The target is an IDEAL domain-containing protein from Bacilli.

Target sequence: MDKYYSYTDFLKAVSQQSTEHHAEKLLNEIYLDLFISRLQRMQRIEQLKLLIDTSLDQKNEQAFYSYTTELKELLETVS

Starting antibody Fv: VH: QVQLQESGPGLVKPSQTLSLTCSFSGFSSSSDSVFWGWIRQPSGKGLEWLAYIFYFGLTSYNPSLKSRLTISKDTSKNQVSLKITSVTAADTAVYFCARSENFTLAYWGQGTLVTVSS VL: DIQMTQSTSSLSASVGDRVTITCRASQRILHNLAWYQQKPGKAVKLLIYYASRLQSGVPSRFSGSGSGTDYTLTISSLQQEDFATYFCQQFLGTRSTFGQGTKLEIK

Predicted starting complex, target first:
Amino acid sequence: MDKYYSYTDFLKAVSQQSTEHHAEKLLNEIYLDLFISRLQRMQRIEQLKLLIDTSLDQKNEQAFYSYTTELKELLETVS
Amino acid sequence: QVQLQESGPGLVKPSQTLSLTCSFSGFSSSSDSVFWGWIRQPSGKGLEWLAYIFYFGLTSYNPSLKSRLTISKDTSKNQVSLKITSVTAADTAVYFCARSENFTLAYWGQGTLVTVSS
Amino acid sequence: DIQMTQSTSSLSASVGDRVTITCRASQRILHNLAWYQQKPGKAVKLLIYYASRLQSGVPSRFSGSGSGTDYTLTISSLQQEDFATYFCQQFLGTRSTFGQGTKLEIK
């Protein structure tokens, strides 16, 4: 919850600033794309952690291997 | 029950501005992963993404069309709109609106045909 | 910027067949890939998201796989209602690109 206040403020600032300069608009578009891409990864990683825990609780071997394979790939892109 | 319905002019003359509206209902939650979009499909061809509008009102546009497109949202009316300026025959297509779930387009309208003709 | 290629524009198959449709991205898309089904006169339907996750209400005969730049949609036993056009979509970041579509026809 609290960590998203700074992201919300960033998005608002980017939105307000983008109307005046073409180079600044391009940089803001790049930053938004990177931010959304990171948000996608963060949310998916957290969802996968929950799905992996559930698959272990249910002893669902197929789901466990599928989710852990996806998680491994997502974590590798951070490095 | 989630519903999206496109509304558009049917026929538009070249050089005019095409305006489309998507009315939506049945949605019970919002999140950072929620956005609305417009996609079009010329007859017999594939799907072309046009624009997204994200929960906080930030927008993203197809670069090949960027200067001609404006997407907007009116939350009080449950509507998302798209404008395309300076239309030509190449803009003739079925236009779809859509809403995301998990960053993918989970809900689509039925589409509305727009023809650009003299 | 990311191009999506469905190299096969149409496939012929019979009910009961196992069908595989492929999609290639011009760069790695990190499982940010979805599959859609389009039938004439029907709304476009999301089948698979994040490359392998089945959307609610979609029959289990549909599955998705792949990683990096190469992704596949598989229908394990084709049914009459599955004859349609299938599109892949990358959704990495704030933009999207669709493949050109693969039409699945009755043999």
């Amino acid at each position: 919850m609290d960590k998203y206040y700074s992201y919300t403020d960033f998005l608002k600032a980017v939105s307000q600033q983008s109307t005046e300069h073409h180079a600044e608009k391009l940089l803001n578009e790049i930053y938004l794309d990177l931010f959304i891409s990171r948000l996608q990864r963060m949310q998916r990683i957290e969802q996968l952690k929950l799905l992996i825990d559930t698959s272990l609780d249910q002893k669902n071997e197929q789901a466990f291997y599928s989710y852990t394979t996806e998680l491994k790939e997502l974590l590798e892109t951070v490095s | 029950q989630v519903q999206l319905q496109e509304s558009g002019p049917g026929l538009v003359k070249p050089s005019q501005t095409l305006s489309l509206t998507c009315s939506f209902s049945g949605f019970s939650s919002s999140s950072d992963s929620v956005f609305w979009g417009w996609i079009r499909q010329p007859s017999g061809k594939g799907l072309e993404w046009l624009a997204y509008i994200f929960y906080f009102g930030l927008t993203s546009y197809n670069p090949s069309l960027k200067s001609r497109l404006t997407i907007s949202k009116d939350t009080s009316k449950n509507q998302v709109s798209l404008k395309i300026t300076s239309v030509t025959a190449a803009d003739t297509a079925v236009y779809f609106c859509a809403r995301s779930e998990n960053f993918t387009l989970a809900y689509w309208g039925q589409g509305t045909l727009v023809t650009v003709s003299s | 910027d990311i191009q999506m290629t469905q190299s096969t524009s149409s496939l012929s198959a019979s009910v009961g067949d196992r069908v595989t449709i492929t999609c290639r991205a011009s760069q790695r898309i990190l499982h940010n890939l979805a599959w859609y089904q389009q039938k004439p006169g029907k709304a476009v339907k999301l089948l698979i998201y994040y490359a392998s996750r089945l959307q609610s209400g979609v029959p289990s005969r549909f599955s998705g796989s792949g990683s990096g730049t190469d992704y596949t949609l598989t229908i394990s036993s084709l049914q009459q209602e599955d004859f349609a056009t299938y599109f892949c979509q990358q959704f990495l970041g704030t933009r999207s690109t669709f493949g050109q579509g693969t039409k699945l026809e009755i043999k």

None of these binders was made or tested, so all structures and binding effects are computed predictions.

Round 1 combined H:F103Y with L:T94N and gave a predicted loss. (H: and L: mark the binder's heavy and light chains, each numbered sequentially; unprefixed residues are the target's.) H:Phe103 in CDR-H3 had rested against Ile36, Leu39, Gln40 and Gln43. L:Thr94 in CDR-L3 had touched Leu32 and Ile36 while hydrogen bonding to Asp33 through both backbone and side chain. Both mutations added polarity beside hydrophobic residues, a plausible cost, but the variant could not be placed reliably on the target.

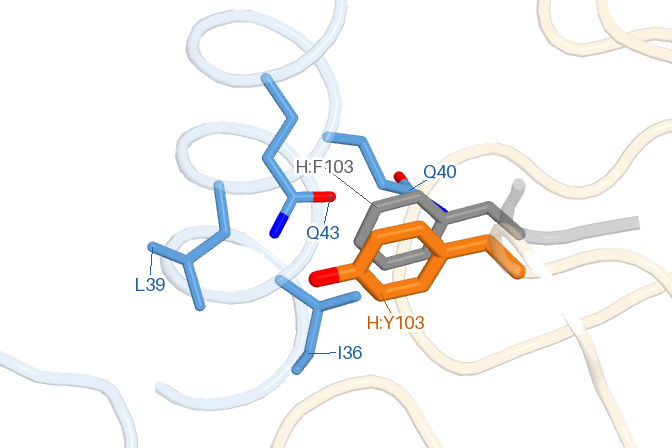
H:F103Y, with the old side chain in gray, the new one in orange, and target residues Ile36, Leu39, Gln40 and Gln43 in blue. Dashes in these pictures mark polar contacts in a single prediction; some don't hold up in repeat predictions, and the text doesn't count them.

Round 2 tried H:F103R with L:S52Y, and the modelled interface deteriorated sharply. No dependable binding geometry emerged. Arginine would have brought a charge to the greasy Ile36 and Leu39 patch, while tyrosine needed far more room than L:Ser52 in CDR-L2, which had only grazed Glu70. Either could have been responsible.

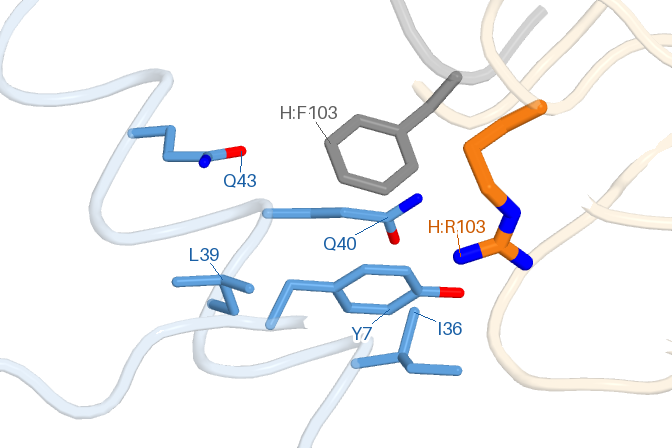
H:F103R shown with target residues Tyr7, Ile36, Leu39, Gln40 and Gln43.

In round 3, H:F103Y and L:G93K together were predicted to be severely damaging. Again the complex was too uncertain to read. The backbone of L:Gly93 in CDR-L3 had hydrogen bonded to Gln40, and a lysine may have crowded that close approach or changed the loop's shape. Since round 1 shared the tyrosine, L:G93K seemed a more costly partner for it than L:T94N.

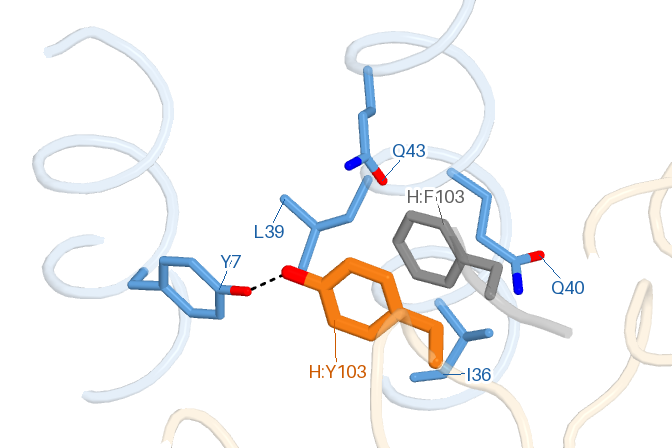
H:F103Y amid the target's Tyr7, Ile36, Leu39, Gln40 and Gln43.

L:Y50Q, in round 4, was predicted to be tolerated, with no real change. The ring of L:Tyr50 in CDR-L2 had lain against Arg44, whereas glutamine only brushed Gln43 and Gln47. Aromatic rings often pair well with arginine, but this pairing apparently contributed little here. The starting design remained the parent sequence, the best so far and the base for the next variant.

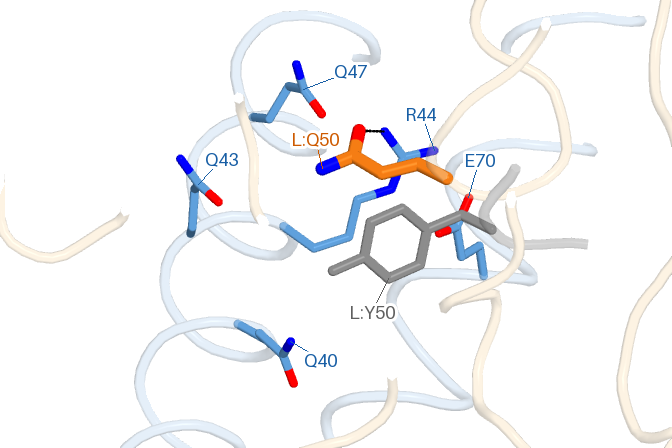
L:Y50Q near target residues Gln40, Gln43, Arg44, Gln47 and Glu70.

Round 5 introduced L:R28G and produced neither a predicted gain nor a loss. L:Arg28 in CDR-L1 had formed a salt bridge with Glu73, and glycine made no lasting contact. Salt bridges can be worth little when water competes for both charges, which may have been the case here. The mutation was not kept.

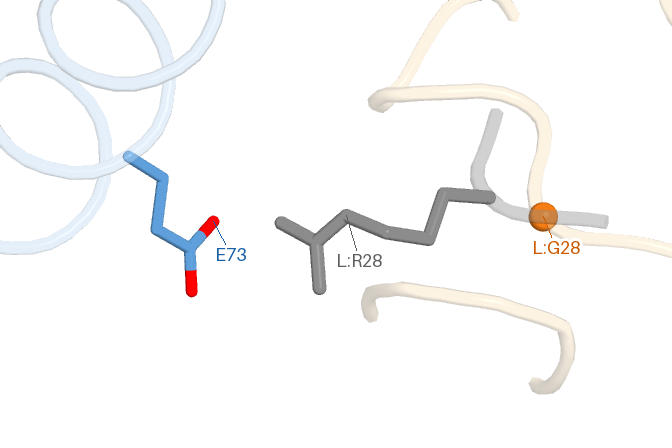
L:R28G and the target's Glu73.

With H:T59M in round 6, the modelled interface held about level. Threonine and methionine alike only skimmed Leu32 from this CDR-H2 position, so the longer side chain found nothing more to cover. Nearby, H:Phe56 picked up Tyr7 and H:Leu58 let go of Ser15. The parent sequence stayed as it was.

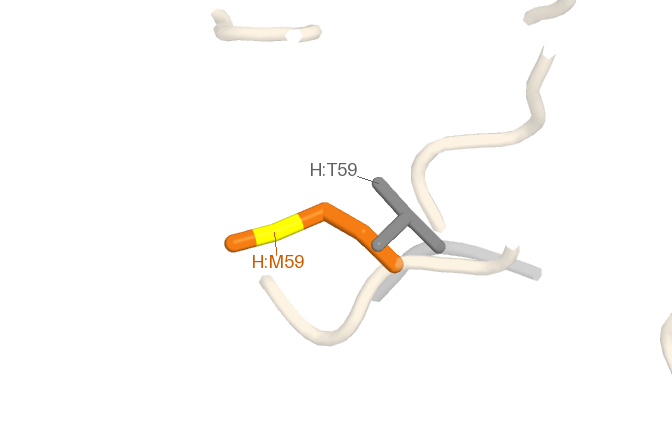
H:T59M, with no target residue close enough to be drawn.

Round 7 made the single mutation H:F103Q, which was predicted to be advantageous. The ring's broad contact with Ile36, Leu39, Gln40 and Gln43 gave way to a hydrogen bond to Gln40, and the antibody shifted on the target. H:Ser33 reached Tyr7, H:Thr59 hydrogen bonded to Glu29 and L:Leu30 met Arg41, while L:Tyr50 left Arg44. Giving up hydrophobic contact is usually costly, so the benefit may have come from the repositioning as a whole. This variant became the parent sequence.

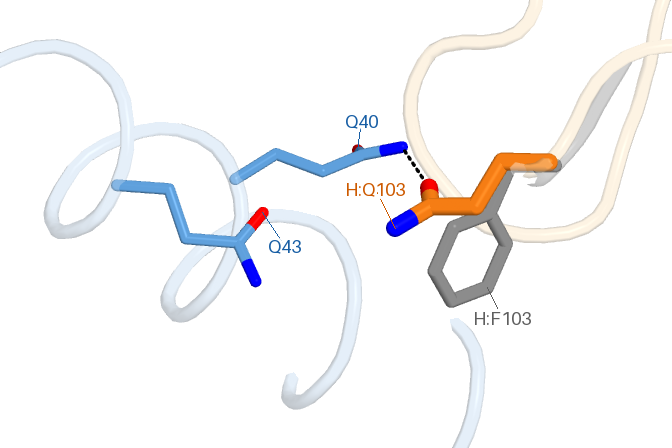
H:F103Q beside target residues Gln40 and Gln43, with the old binder laid onto the new pose.

Round 8 paired H:T59E with L:T94V, for a large predicted loss. H:Thr59 had been hydrogen bonding to Glu29, and glutamate would have set one negative charge against another. Valine kept the shape of L:Thr94 but lacked the hydroxyl that bonded to Asp33. Both explanations are inferences from the parent sequence, because the variant had no trustworthy docked structure.

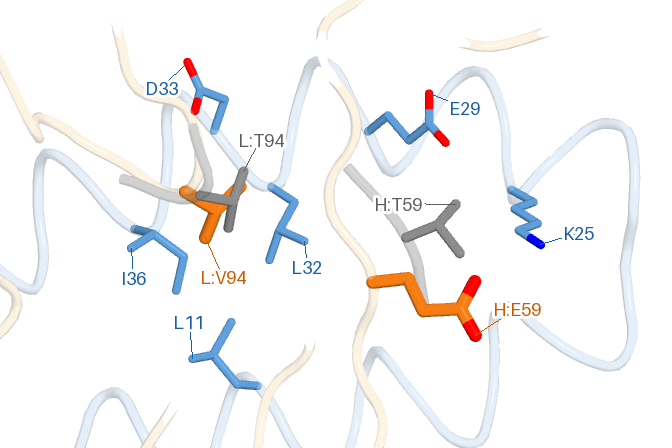
L:T94V and H:T59E with target residues including Glu29, Leu32, Asp33 and Ile36.

L:N32S and L:L92R followed in round 9 and were predicted to be roughly neutral. L:Asn32 in CDR-L1 and L:Leu92 in CDR-L3 had both leaned on Gln40. The serine hydrogen bonded to it instead, while the arginine made only glancing contact with Asp33, Ser37 and Gln40. The new bond may have offset the lost packing. Neither mutation was carried forward.

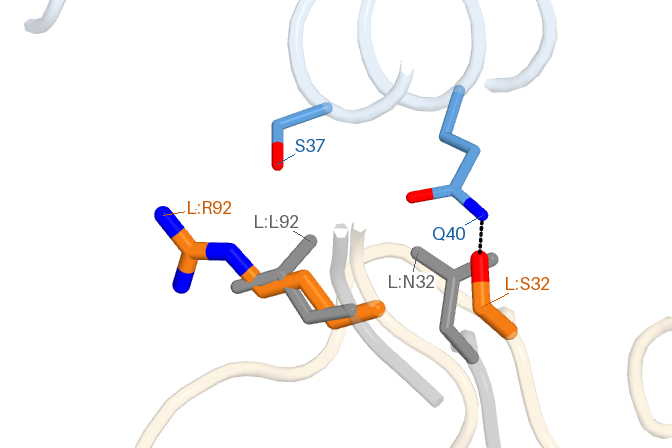
L:L92R and L:N32S next to the target's Ser37 and Gln40.

In round 10, H:F56Y plus L:T94Y made the modelled interface deteriorate badly. H:Phe56 in CDR-H2 had sat against Leu11 and Lys12, and L:Thr94 had fitted against Leu32, Asp33 and Ile36. No convincing arrangement was found for the variant. A bulky ring replacing the small threonine and disturbing its bonds to Asp33 is an obvious suspect, though the extra hydroxyl at H:56 could also have mattered.

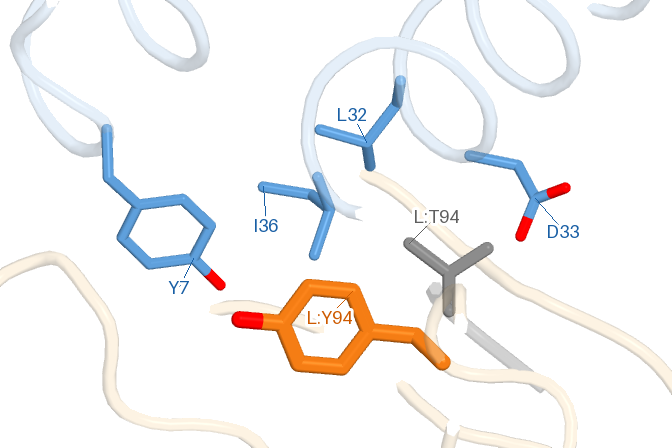
L:T94Y with target residues Tyr7, Leu32, Asp33 and Ile36, the variant laid onto the earlier design's pose.

Round 11 tested L:H31Y alone, and it was predicted to be highly damaging. L:His31 in CDR-L1 had both touched Arg44 and hydrogen bonded to it. The larger tyrosine presumably could not reproduce that arrangement in these surroundings, but the model was too uncertain to show where it went.

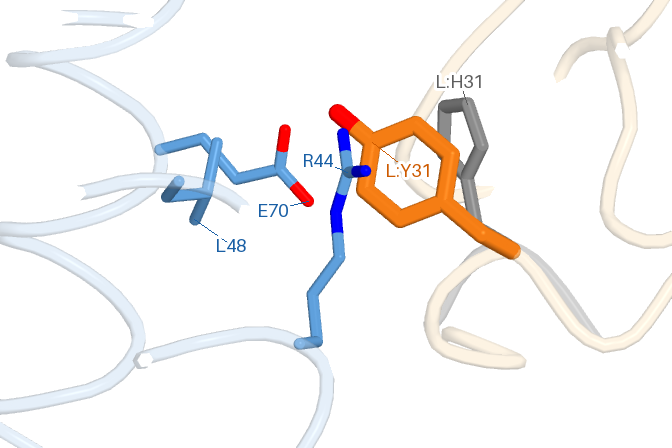
L:H31Y with target residues Arg44, Leu48 and Glu70, the variant laid onto the earlier design's pose.

Round 12 combined L:H31Y with L:R53S, and the modelled interface improved. The antibody shifted again, with L:Tyr31 lying against Glu70 and Glu73 and hydrogen bonding to the latter. L:Ser53 in CDR-L2 hydrogen bonded to Arg44, where the arginine it replaced had held no stable contact. L:Leu30 gained Glu73 and Thr77, while the bonds from H:Thr59 to Glu29 and from H:Gln103 to Gln40 disappeared.

Only L:R53S separated this variant from round 11, so it made the difference when the tyrosine was present. In the starting design L:Arg53 had been close to Arg44, and removing that like charge may have let the light chain settle where the tyrosine was useful. The serine was never tried alone. Both mutations entered the parent sequence.

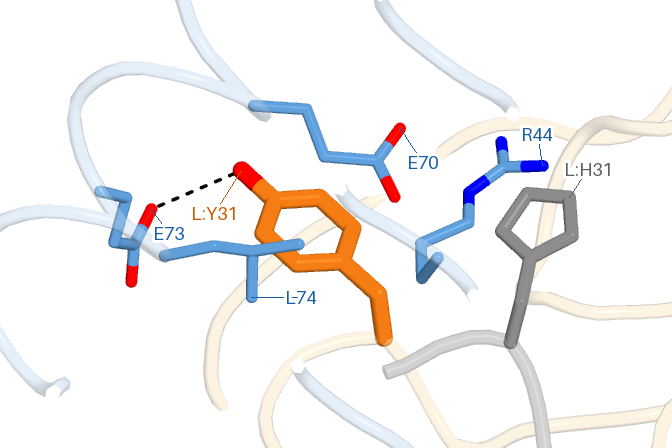
L:H31Y among the target's Arg44, Glu70, Glu73 and Leu74.

L:L30G with L:F91K, in round 13, brought a heavy predicted loss. L:Leu30 in CDR-L1 had covered Glu73, Leu74 and Thr77, and glycine kept none of that. In CDR-L3, L:Phe91 had bonded to Gln40 through its backbone, and lysine still hydrogen bonded to that residue. Across the site, H:Tyr55 moved from Leu11 to Ile36 and Leu39, and H:Phe56 lost Leu11 and Lys12. The missing leucine, the exchange of a ring for a charge, or both could have been to blame.

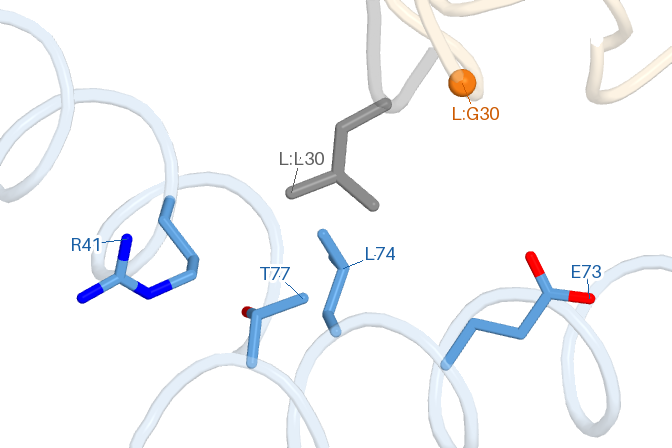
L:L30G facing target residues Arg41, Glu73, Leu74 and Thr77.

Round 14 put H:F56D together with L:L30I, and the pair was predicted to be damaging. H:Phe56 had contacted Thr8, Leu11 and Lys12, but aspartate, a poor partner for a leucine, held on to none of them. Isoleucine at L:30 retained only Thr77. H:Tyr55 and H:Leu58 also came away from Leu11, and a new hydrogen bond from L:Asn32 to Gln40 apparently did not make up for the thinner packing.

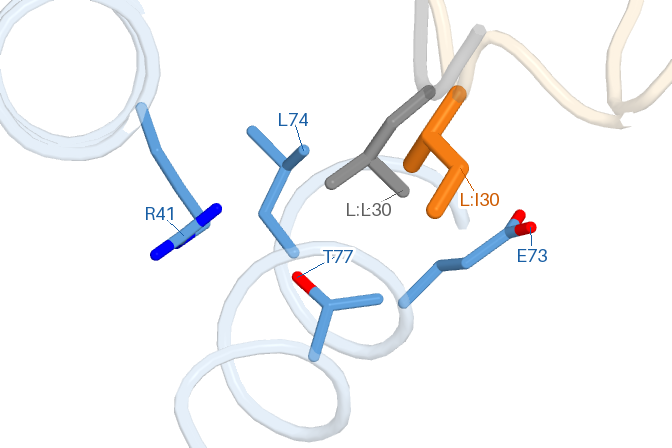
L:L30I alongside the target's Arg41, Glu73, Leu74 and Thr77.

After L:S52W in round 15, the modelled interface deteriorated markedly. L:Ser52 had been hydrogen bonding to Arg44, and tryptophan gave up that bond to rest on Ser66. Packing of H:Leu58 on Leu11 and of L:Thr94 on Asp33 was lost too. As this was a single mutation, the cost belonged to the tryptophan, probably through both the missing hydroxyl and bulk that disturbed the wider fit.

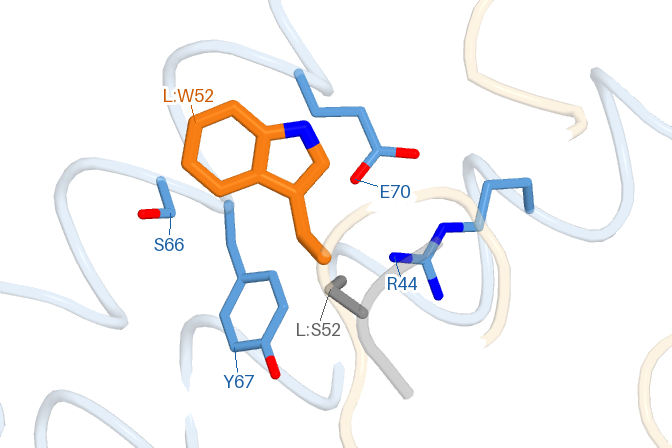
L:S52W with target residues Arg44, Ser66, Tyr67 and Glu70.

Round 16 changed CDR-L3 with L:L92T and L:R95T, and the predicted loss was large. Threonine at L:92 brushed Asp33, Ser37 and Gln40 just as leucine had, and L:95 lost only a faint contact with Asp33. These local changes did not explain the result. L:Gly93 gained a backbone bond to Ser37 while CDR-H2 lost contacts with Leu11, Lys12 and Val14, so the effect may have been indirect.

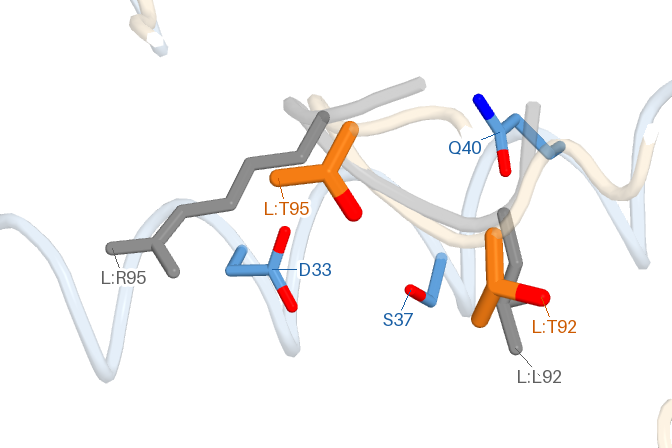
L:L92T and L:R95T near the target's Asp33, Ser37 and Gln40.

Round 17 applied H:Q103F and L:R28K to the parent sequence from round 12 and yielded a predicted gain. H:Gln103 had touched Gln40 and hydrogen bonded to Gln43, whereas the restored phenylalanine spread over Ile36, Leu39, Gln40 and Gln43. L:Lys28 did not keep the arginine's salt bridge to Glu73. L:Tyr50 gained a hydrogen bond to Gln43, and CDR-H2 shed contacts with Leu11 and Val14. Glutamine had been preferred in round 7, so the better residue at H:103 may depend on how the light chain sits, although the lysine's share could not be separated out. Both mutations were kept.

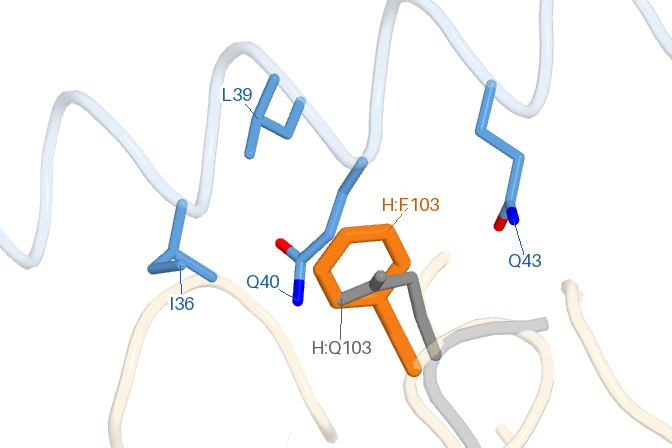
H:Q103F against target residues Ile36, Leu39, Gln40 and Gln43.

That variant was the best overall, with a confidently modelled interface and a large predicted gain over the start. Because H:103 had returned to phenylalanine, it differed from the starting design only by L:R28K, L:H31Y and L:R53S.

Final sequence: VH: QVQLQESGPGLVKPSQTLSLTCSFSGFSSSSDSVFWGWIRQPSGKGLEWLAYIFYFGLTSYNPSLKSRLTISKDTSKNQVSLKITSVTAADTAVYFCARSENFTLAYWGQGTLVTVSS VL: DIQMTQSTSSLSASVGDRVTITCRASQKILYNLAWYQQKPGKAVKLLIYYASSLQSGVPSRFSGSGSGTDYTLTISSLQQEDFATYFCQQFLGTRSTFGQGTKLEIK

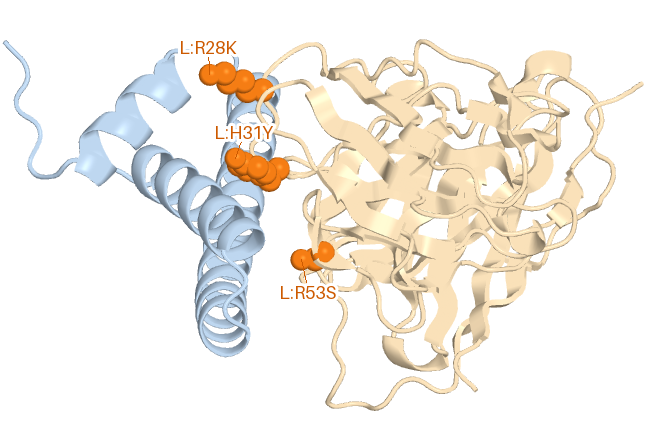
The whole final complex, with the target in pale blue, the binder in pale orange and the side chains that differ from the start as orange spheres.

For this helical target, the predictions favor hydrophobic cover over Leu32, Ile36 and Leu39, supplied in the best design by H:Leu58, H:Phe54 and H:Phe103, although glutamine did better at H:103 with the original light chain. Beside that patch they favor a CDR-L3 whose backbone reaches Gln40 from L:Phe91 and L:Gly93, with a small hydroxyl side chain, L:Thr94, bonding to Asp33. Arg44 was best met by small, neutral hydrogen bonders at L:52 and L:53. Glu70, Glu73 and Thr77 suited leucine at L:30 and tyrosine at L:31, the latter only alongside L:Ser53. The side chains at L:28 and L:50 appeared more forgiving, at least in the starting design.

The predictions argue most directly against bulk at L:52 and against combining L:Tyr31 with L:Arg53. Less certainly, since these mutations came in pairs, they also disfavor replacing L:Thr94 or its CDR-L3 neighbors L:Phe91, L:Gly93 and L:Arg95, putting arginine or tyrosine at H:103, and stripping the hydrophobic side chain from L:30 or H:56.